The target is a RanBP2-type domain-containing protein from Fusarium.

Target sequence (residues unprefixed): MAEKKPAPTIKVRDNLLYWKCNQTLQDNSTCGSFNEIKFNQCKDCKSRRGVGDDGTDAYGTKIAKLVSVNNTKGEELWQYNTEE

Starting antibody Fv (heavy chain H:, light chain L:, each numbered sequentially): VH: QVQLVQSGAEVKKPGASVKVSCKASGYTFLSSTISWVRQAPGQGIEWMGWINPYFGNTNYAQKVQGRVTMTTDRSTSTAYMDLRSLRSDDTAVYYCARRGYRKVGGITIFTVFDVWGQGTTVTVSS VL: DVVMTQSPLSLPVTLGQPASISCRSSQSLLLPNGINYLNWFQQRPGQSPRRLIYKASNRSSGVPDRFSGSGSGTDFTLKISRVEAEDVGFYYCMQDYTVSYTFGGGTKVEIK

This is the structural model for those sequences.
């Protein structure tokens, strides 16, 4: 029985605790820093959280991907790997 | 020979503004953020905020929020800190310091305050 | 804001003897990648601060090996294995775990 991914959502689940910054730096390397979910700026490279960044649990395991950002409304859509 | 060279000392009256500059050399200016800190006479160090010259975003300490503006000029590799509505308790030495990154064995390492400016004394008195 | 508490506030030391400075944070500074976001700075009299230690235990370039940092989570220590006269001054811990940085209150090291 194949696992289905849920639709993207603005909901931040209780286990979405960090995000991993995938910002490309000037030398083409990837930032890779972990940040608490409540902060939308990376503590290391200072970029804003954006499409392609990973959502993780307390252990750093990827559980979601940020797939859409609406800066005007402040809304972010997360694609979770699994249903709740 | 990475350097941050700051503008000279300032004497101001309460209610005035001061703008301190921090000129960077010896590295790629856009690859690092600049923080500003201050130290009142006989006191510890207080962080005021940072600016990222590449993205243009800032973050300010709550104590100075609303009174401070940090900017950069990439053509001159210079960061600026503008503090308005000065009070006597703004008397301090103001420092700029950078946060950059480098690669060690293919791993990105971010460094905080690895280089400091020489400091700028701002005196606010009647 | 993350509160950083240093002890002692004043540390008189004898030349050639070890010294130890404690820093405690109001929350863990350890992230899932195993990195602690805690730094140590030295400020000699009349000088700009300089960084001694970053990421809890990494010595900055040009810092003598008598300086070492240790600790994880909320409790961190800076050690000087044998104090020299040039080590007089103030020492500060600082967290960069959040986007709003905070410093400890400082520890004055003096020869006695």
């Amino acid at each position: 029985m194949a696992e289905k991914k849920p639709a993207p959502t603005i909901k931040v689940r209780d286990n979405l605790l960090y995000w991993k910054c995938n910002q490309t730096l000037q030398d083409n390397s990837t930032c890779g820093s972990f940040n608490e979910i409540k902060f939308n700026q990376c503590k290391d490279c200072k970029s804003r959280r954006g499409v392609g960044d990973d959502g993780t649990d307390a252990y750093g395991t990827k559980i979601a991907k940020l797939v859409s950002v609406n800066n005007t409304k402040g809304e972010e859509l997360w694609q979770y790997n699994t249903e709740e | 020979q990475v350097q941050l060279v700051q503008s000279g000392a300032e004497v101001k009256k309460p209610g005035a503004s001061v703008k301190v500059s921090c000129k960077a050399s010896g590295y790629t200016f856009l690859s690092s953020t600049i923080s500003w800190v201050r130290q009142a006479p006989g006191q510890g160090i207080e962080w005021m905020g940072w600016i990222n010259p590449y993205f243009g975003n800032t973050n300010y300490a709550q104590k100075v929020q609303g009174r401070v503006t940090m900017t950069t000029d990439r053509s001159t590799s210079t960061a600026y800190m503008d503090l308005r509505s000065l009070r006597s308790d703004d008397t301090a030495v103001y420092y700029c310091a950078r946060r950059g990154y480098r690669k060690v064995g293919g791993i990105t390492i971010f460094t905080v305050f690895d280089v400091w400016g020489q400091g700028t004394t701002v005196t606010v008195s009647s | 804001d993350v509160v950083m508490t240093q002890s002692p506030l004043s540390l008189p030391v004898t030349l050639g003897q070890p010294a130890s400075i404690s820093c405690r944070s109001s929350q863990s500074l350890l992230l899932p990648n195993g990195i602690n976001y805690l730094n140590w700075f030295q400020q000699r009299p009349g000088q700009s601060p300089r960084r001694l230690i970053y990421k809890a235990s990494n010595r900055s370039s040009g810092v003598p090996d008598r300086f070492s940092g240790s600790g994880s989570g909320t409790d961190f220590t800076l050690k000087i294995s044998r104090v020299e006269a040039e080590d007089v001054g103030f020492y500060y811990c600082m967290q960069d775990y959040t986007v709003s940085y905070t410093f400890g209150g400082g520890t004055k090291v003096e020869i006695k």

All structures and binding effects here are computed by a model rather than measured.

What does K to R at position H:103 do? This CDR-H3 lysine rests against S29. The variant ranks level with the starting design, which remains the reference. Arginine also reaches D27, but keeping a long, positive side chain apparently changes little.

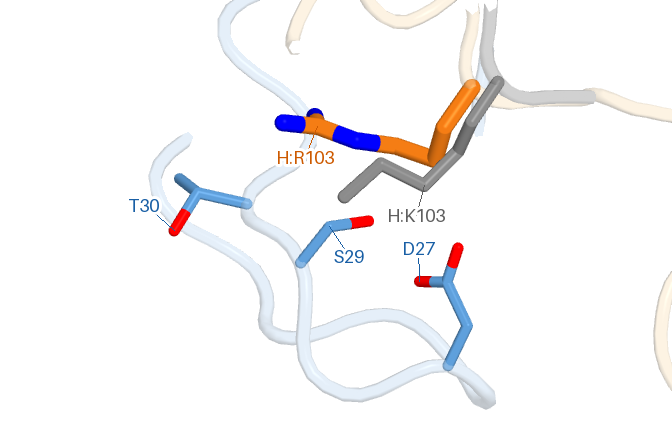
K to R at H:103 near D27, S29 and T30, with the old side chain gray, the new one orange and target residues blue. The close-ups each come from a single predicted structure, whose polar contacts are dashed; the description keeps to bonds found in a majority of the models.

How do F to N at position H:110 and Y to F at position L:37 fare together? The CDR-H3 phenylalanine covers L25, C31, D44 and C45, while the CDR-L1 tyrosine touches K43 and hydrogen-bonds to D44. The predicted effect is strongly negative, and the model cannot place the antibody reliably. Losing the nonpolar ring, the hydroxyl or both could be responsible.

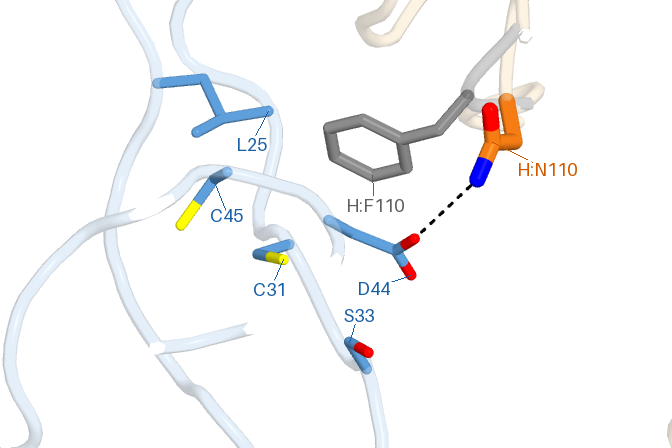
F to N at H:110, with L25, C31, D44 and C45.

What about F to L at position H:55? This CDR-H2 ring lies against Q23, K46 and S47. The variant ranks far higher and becomes the reference. Leucine keeps K46 and S47 but releases Q23. Elsewhere, H:Y101 gains a hydrogen bond to D27 and L:Q27 one to E36, while L:Y37 loses D44. A smaller hydrophobic side chain may let the loops settle more favorably.

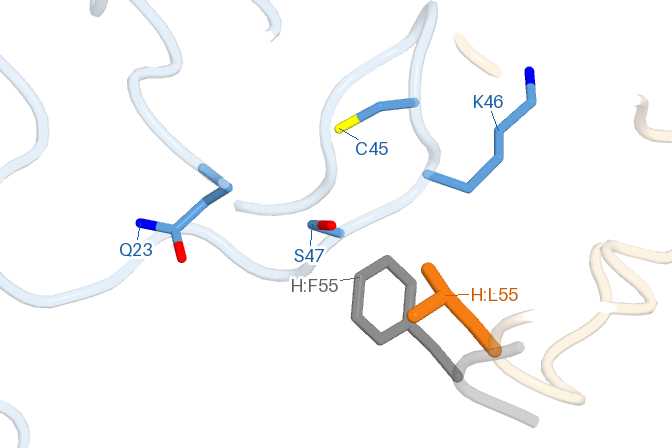
F to L at H:55, with Q23, K46 and S47.

Does L to G at position H:30 matter? The CDR-H1 leucine only grazes Q26. Predicted affinity is essentially unchanged, and the reference stays. Glycine is just as marginal a contact, so the side chain probably contributes little.

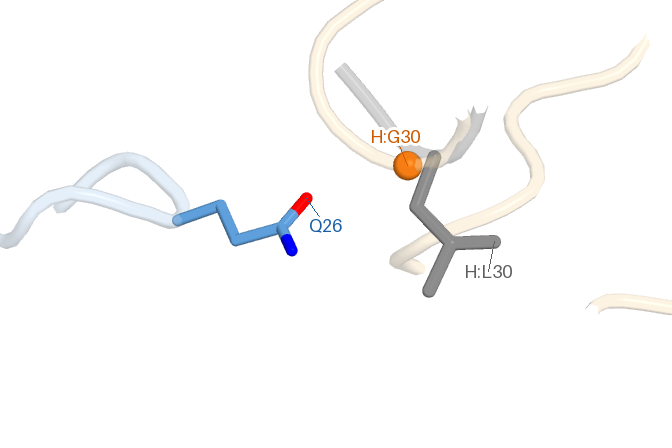
L to G at H:30, beside Q26.

What follows from L to K at position L:31? This CDR-L1 leucine nestles among Y18, F34 and K43. The substitution is expected to hurt badly, and no dependable binding mode emerges. It likely forces a charge into an aromatic patch, next to the already positive K43.

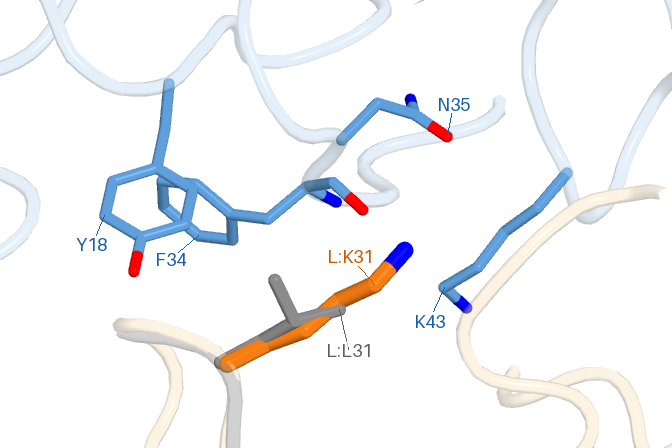
L to K at L:31, overlaid on the earlier pose with Y18, F34 and K43.

And L to R at position L:31? The same leucine contacts with Y18, F34 and K43 are at stake. The variant ranks far lower, again without a reliable placement. Arginine can stack on aromatic rings, but both results suggest that a long, positive side chain fits poorly here.

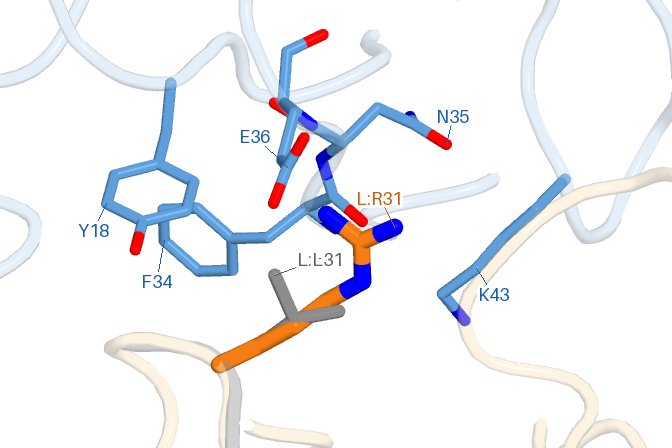
L to R at L:31, overlaid on the earlier pose with Y18, F34, E36 and K43.

What comes of W to E at position H:50 with P to M at position L:32? The CDR-H2 tryptophan leans on Q41 and K46, and the CDR-L1 proline on Y18, F34 and G60. The pair underperforms severely in silico, leaving the complex uncertain. Glutamate gives up a broad ring and methionine a compact, rigid shape, and their effects cannot be separated.

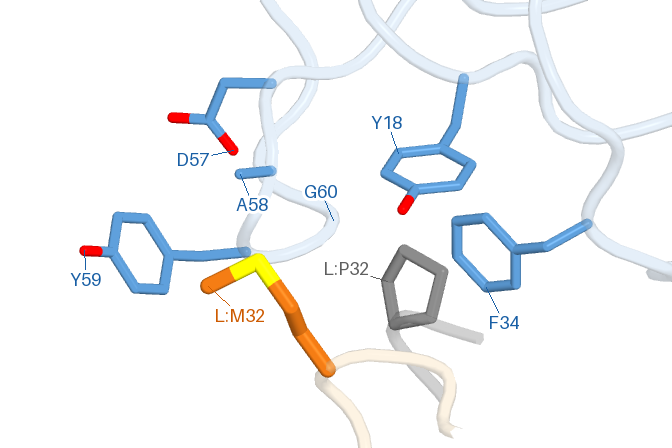
P to M at L:32, overlaid on the earlier pose with Y18, F34 and G60.

How does Y to S at position L:97 compare? This CDR-L3 tyrosine lies against E36 and hydrogen-bonds to it. The predicted effect is positive, and the variant becomes the reference. Serine only brushes K43, but the H:T58 backbone now bonds to Q41, H:N59 meets K46 and H:R99 sits closer against D44. Removing bulk may allow a fit worth more than the lost bond.

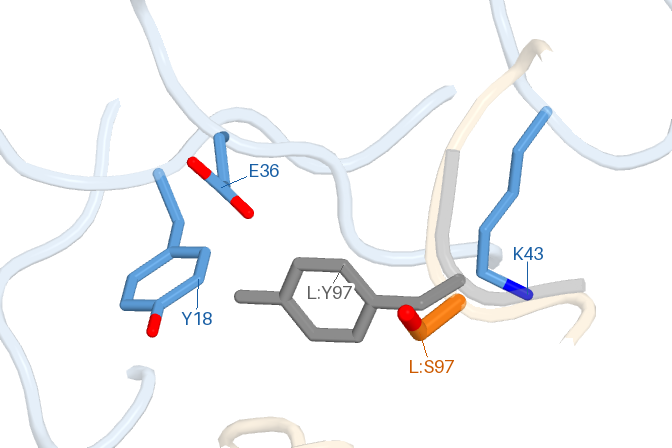
Y to S at L:97, with Y18, E36 and K43.

What does T to Y at position L:98 bring? This CDR-L3 threonine touches F39. Predicted affinity is much lower. Tyrosine lies against E36 instead, and the L:Q27 hydrogen bond to E36 disappears. The ring is probably too large for the spot beside F39.

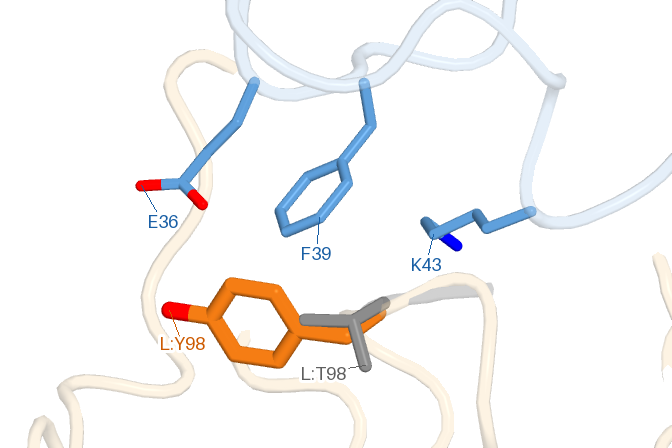
T to Y at L:98, with E36, F39 and K43.

What happens with N to F at position L:33? The CDR-L1 asparagine sits against F34. This variant ranks far below the reference. Phenylalanine still meets F34, while H:W50 loses K43 and C45 and gains Q41. The added bulk may nudge the interface, though the local contacts do not explain so large a drop.

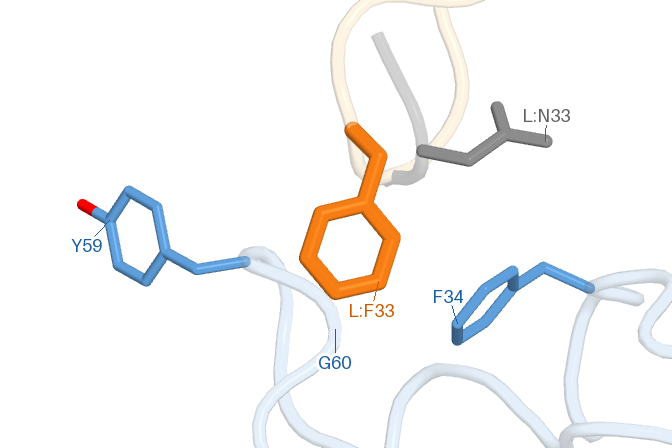
N to F at L:33, with F34, Y59 and G60.

How do P to V at position L:32 and S to Y at position L:97 combine? The proline contacts Y18, F34, A58 and G60, and the serine skims K43. Together they are expected to hurt greatly. Valine keeps both aromatic partners but trades A58 and G60 for Y59, and tyrosine regains its bond to E36. Undoing the favorable serine likely explains part of the loss, leaving valine's share unknown.

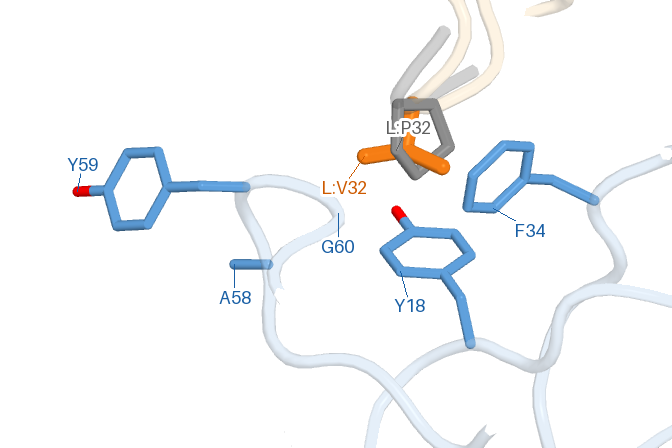
P to V at L:32, with Y18, F34, A58, Y59 and G60.

What about R to E at position H:99 with G to S at position H:100? In CDR-H3, the arginine forms a salt bridge with D44, and the glycine has no lasting target contact. The variant outperforms the reference by a wide margin in silico and replaces it. Glutamate forms a salt bridge with K46, which H:T33 and H:L55 now also touch, while serine stays off the target. Pairing with this closely surrounded lysine plausibly drives the gain, but serine could contribute by shaping the loop.

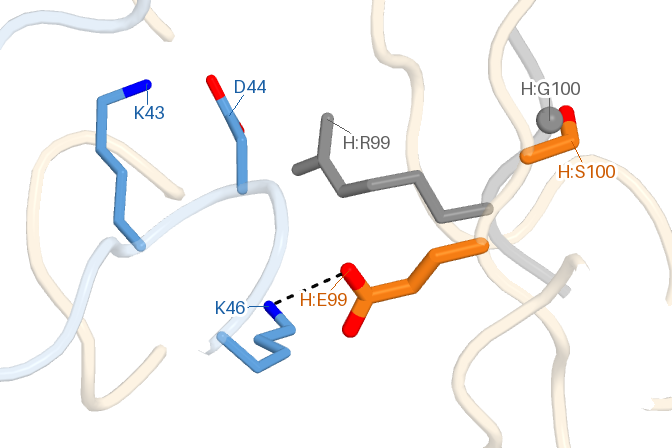
R to E at H:99 and G to S at H:100, with K43, D44 and K46.

What is the effect of S to Y at position H:31? This CDR-H1 residue hydrogen-bonds to Q26 through its backbone. The predicted effect is neutral, so the reference stands. Tyrosine lies along Q26 and D27, and H:Y101 gains a bond to Q26. This edge seems to accept a ring without rewarding it.

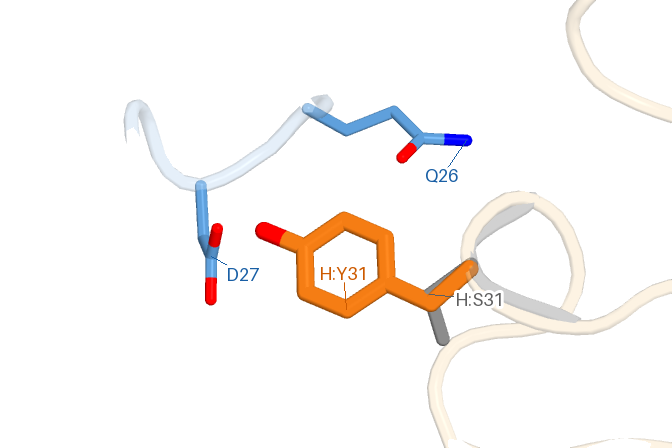
S to Y at H:31, with Q26 and D27.

Where does Y to W at position L:101 lead? The CDR-L3 tyrosine hydrogen-bonds to K46. The variant ranks lower. Tryptophan touches K46 without that bond, and H:E99 comes close to the like-charged D44. The tyrosine hydroxyl, which can accept a bond from lysine, is probably missed.

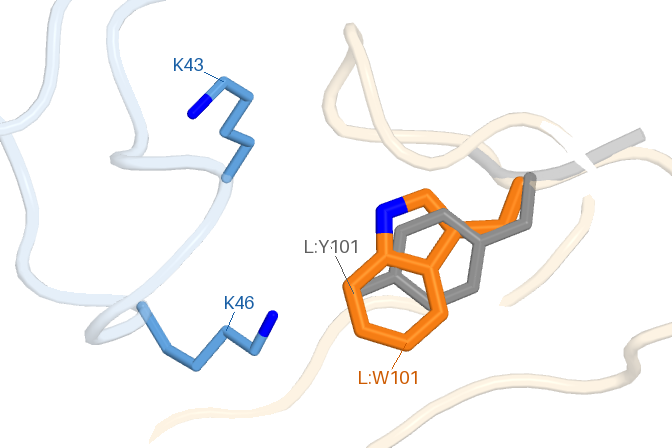
Y to W at L:101, with K43 and K46.

How do Y to F at position L:37 and V to K at position L:99 perform? The tyrosine contacts K43, and the CDR-L3 valine fits against F39, Q41 and K43. Predicted affinity falls steeply. Phenylalanine now meets K46, and the new lysine only grazes it, abandoning valine's partners. A positive charge near the target's lysines is a plausible cause, but neither substitution is tested alone.

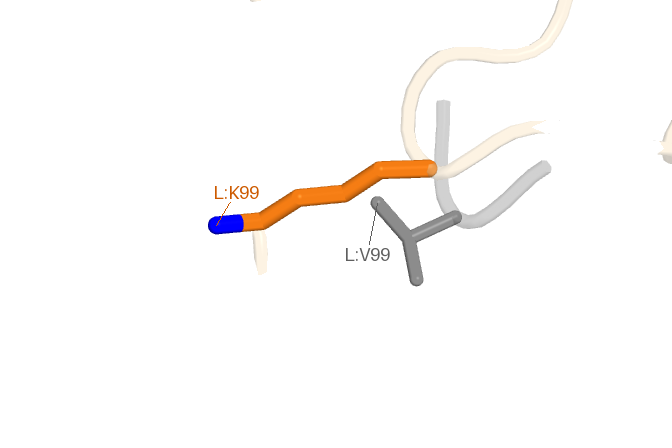
V to K at L:99, with the old binder overlaid on the new pose and no target residue close enough to draw.

What results from L to F at position H:30 with Y to H at position L:37? The leucine hardly reaches Q26, and the tyrosine rests on K43. The predicted effect is heavily negative. The antibody shifts, putting phenylalanine against N71, T72, K73 and G74, and histidine against K46. Since glycine is tolerated at H:30, added bulk there or loss of the tyrosine may unsettle the fit.

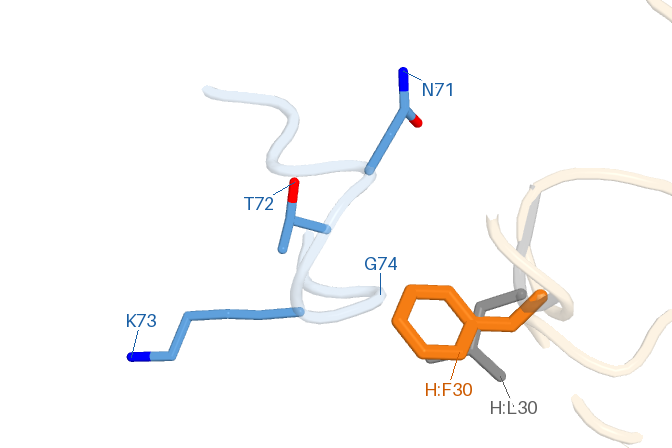
L to F at H:30, with the old binder overlaid on the new pose beside N71, T72, K73 and G74.

The best design carries F to L at H:55, R to E at H:99, G to S at H:100 and Y to S at L:97. It ranks far above the start, with a confidently modelled interface.

Its sequence is: VH: QVQLVQSGAEVKKPGASVKVSCKASGYTFLSSTISWVRQAPGQGIEWMGWINPYLGNTNYAQKVQGRVTMTTDRSTSTAYMDLRSLRSDDTAVYYCARESYRKVGGITIFTVFDVWGQGTTVTVSS VL: DVVMTQSPLSLPVTLGQPASISCRSSQSLLLPNGINYLNWFQQRPGQSPRRLIYKASNRSSGVPDRFSGSGSGTDFTLKISRVEAEDVGFYYCMQDSTVSYTFGGGTKVEIK

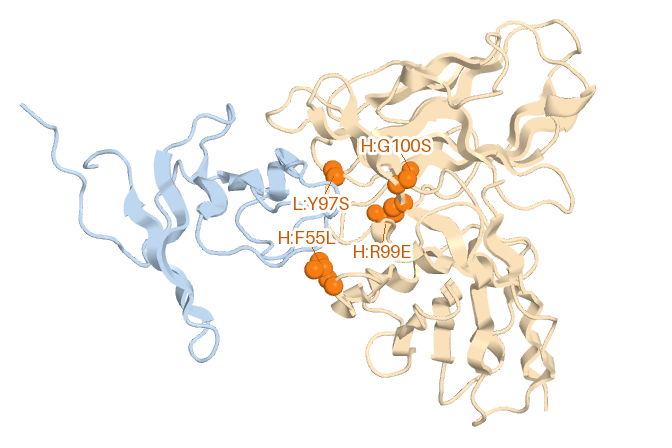
The final complex, with the target pale blue, the binder pale orange and the substituted side chains as orange spheres.

The predictions favor a binder built around the target's K46. That means glutamate at H:99 (tested only with serine at H:100), a hydrogen-bonding tyrosine at L:101 and leucine rather than phenylalanine at H:55. H:T33 and H:W50 flank the lysine, while H:N52 and H:N57 bond to the target backbone there.

Nearby, the favored design keeps aromatic H:F110 over L25 and the cysteines C31 and C45, and compact, nonpolar L:L31 and L:P32 at the Y18 and F34 patch. Small side chains suit L:97 and L:98, with L:V99 against F39 and L:Y37 against K43. Support for H:W50, H:F110, L:P32, L:Y37 and L:V99 comes only from paired substitutions.

The predictions argue against positive charge at L:31, aromatic rings at L:33, L:97 and L:98, and tryptophan at L:101. Extra contacts from H:31 or H:103 bring no predicted gain.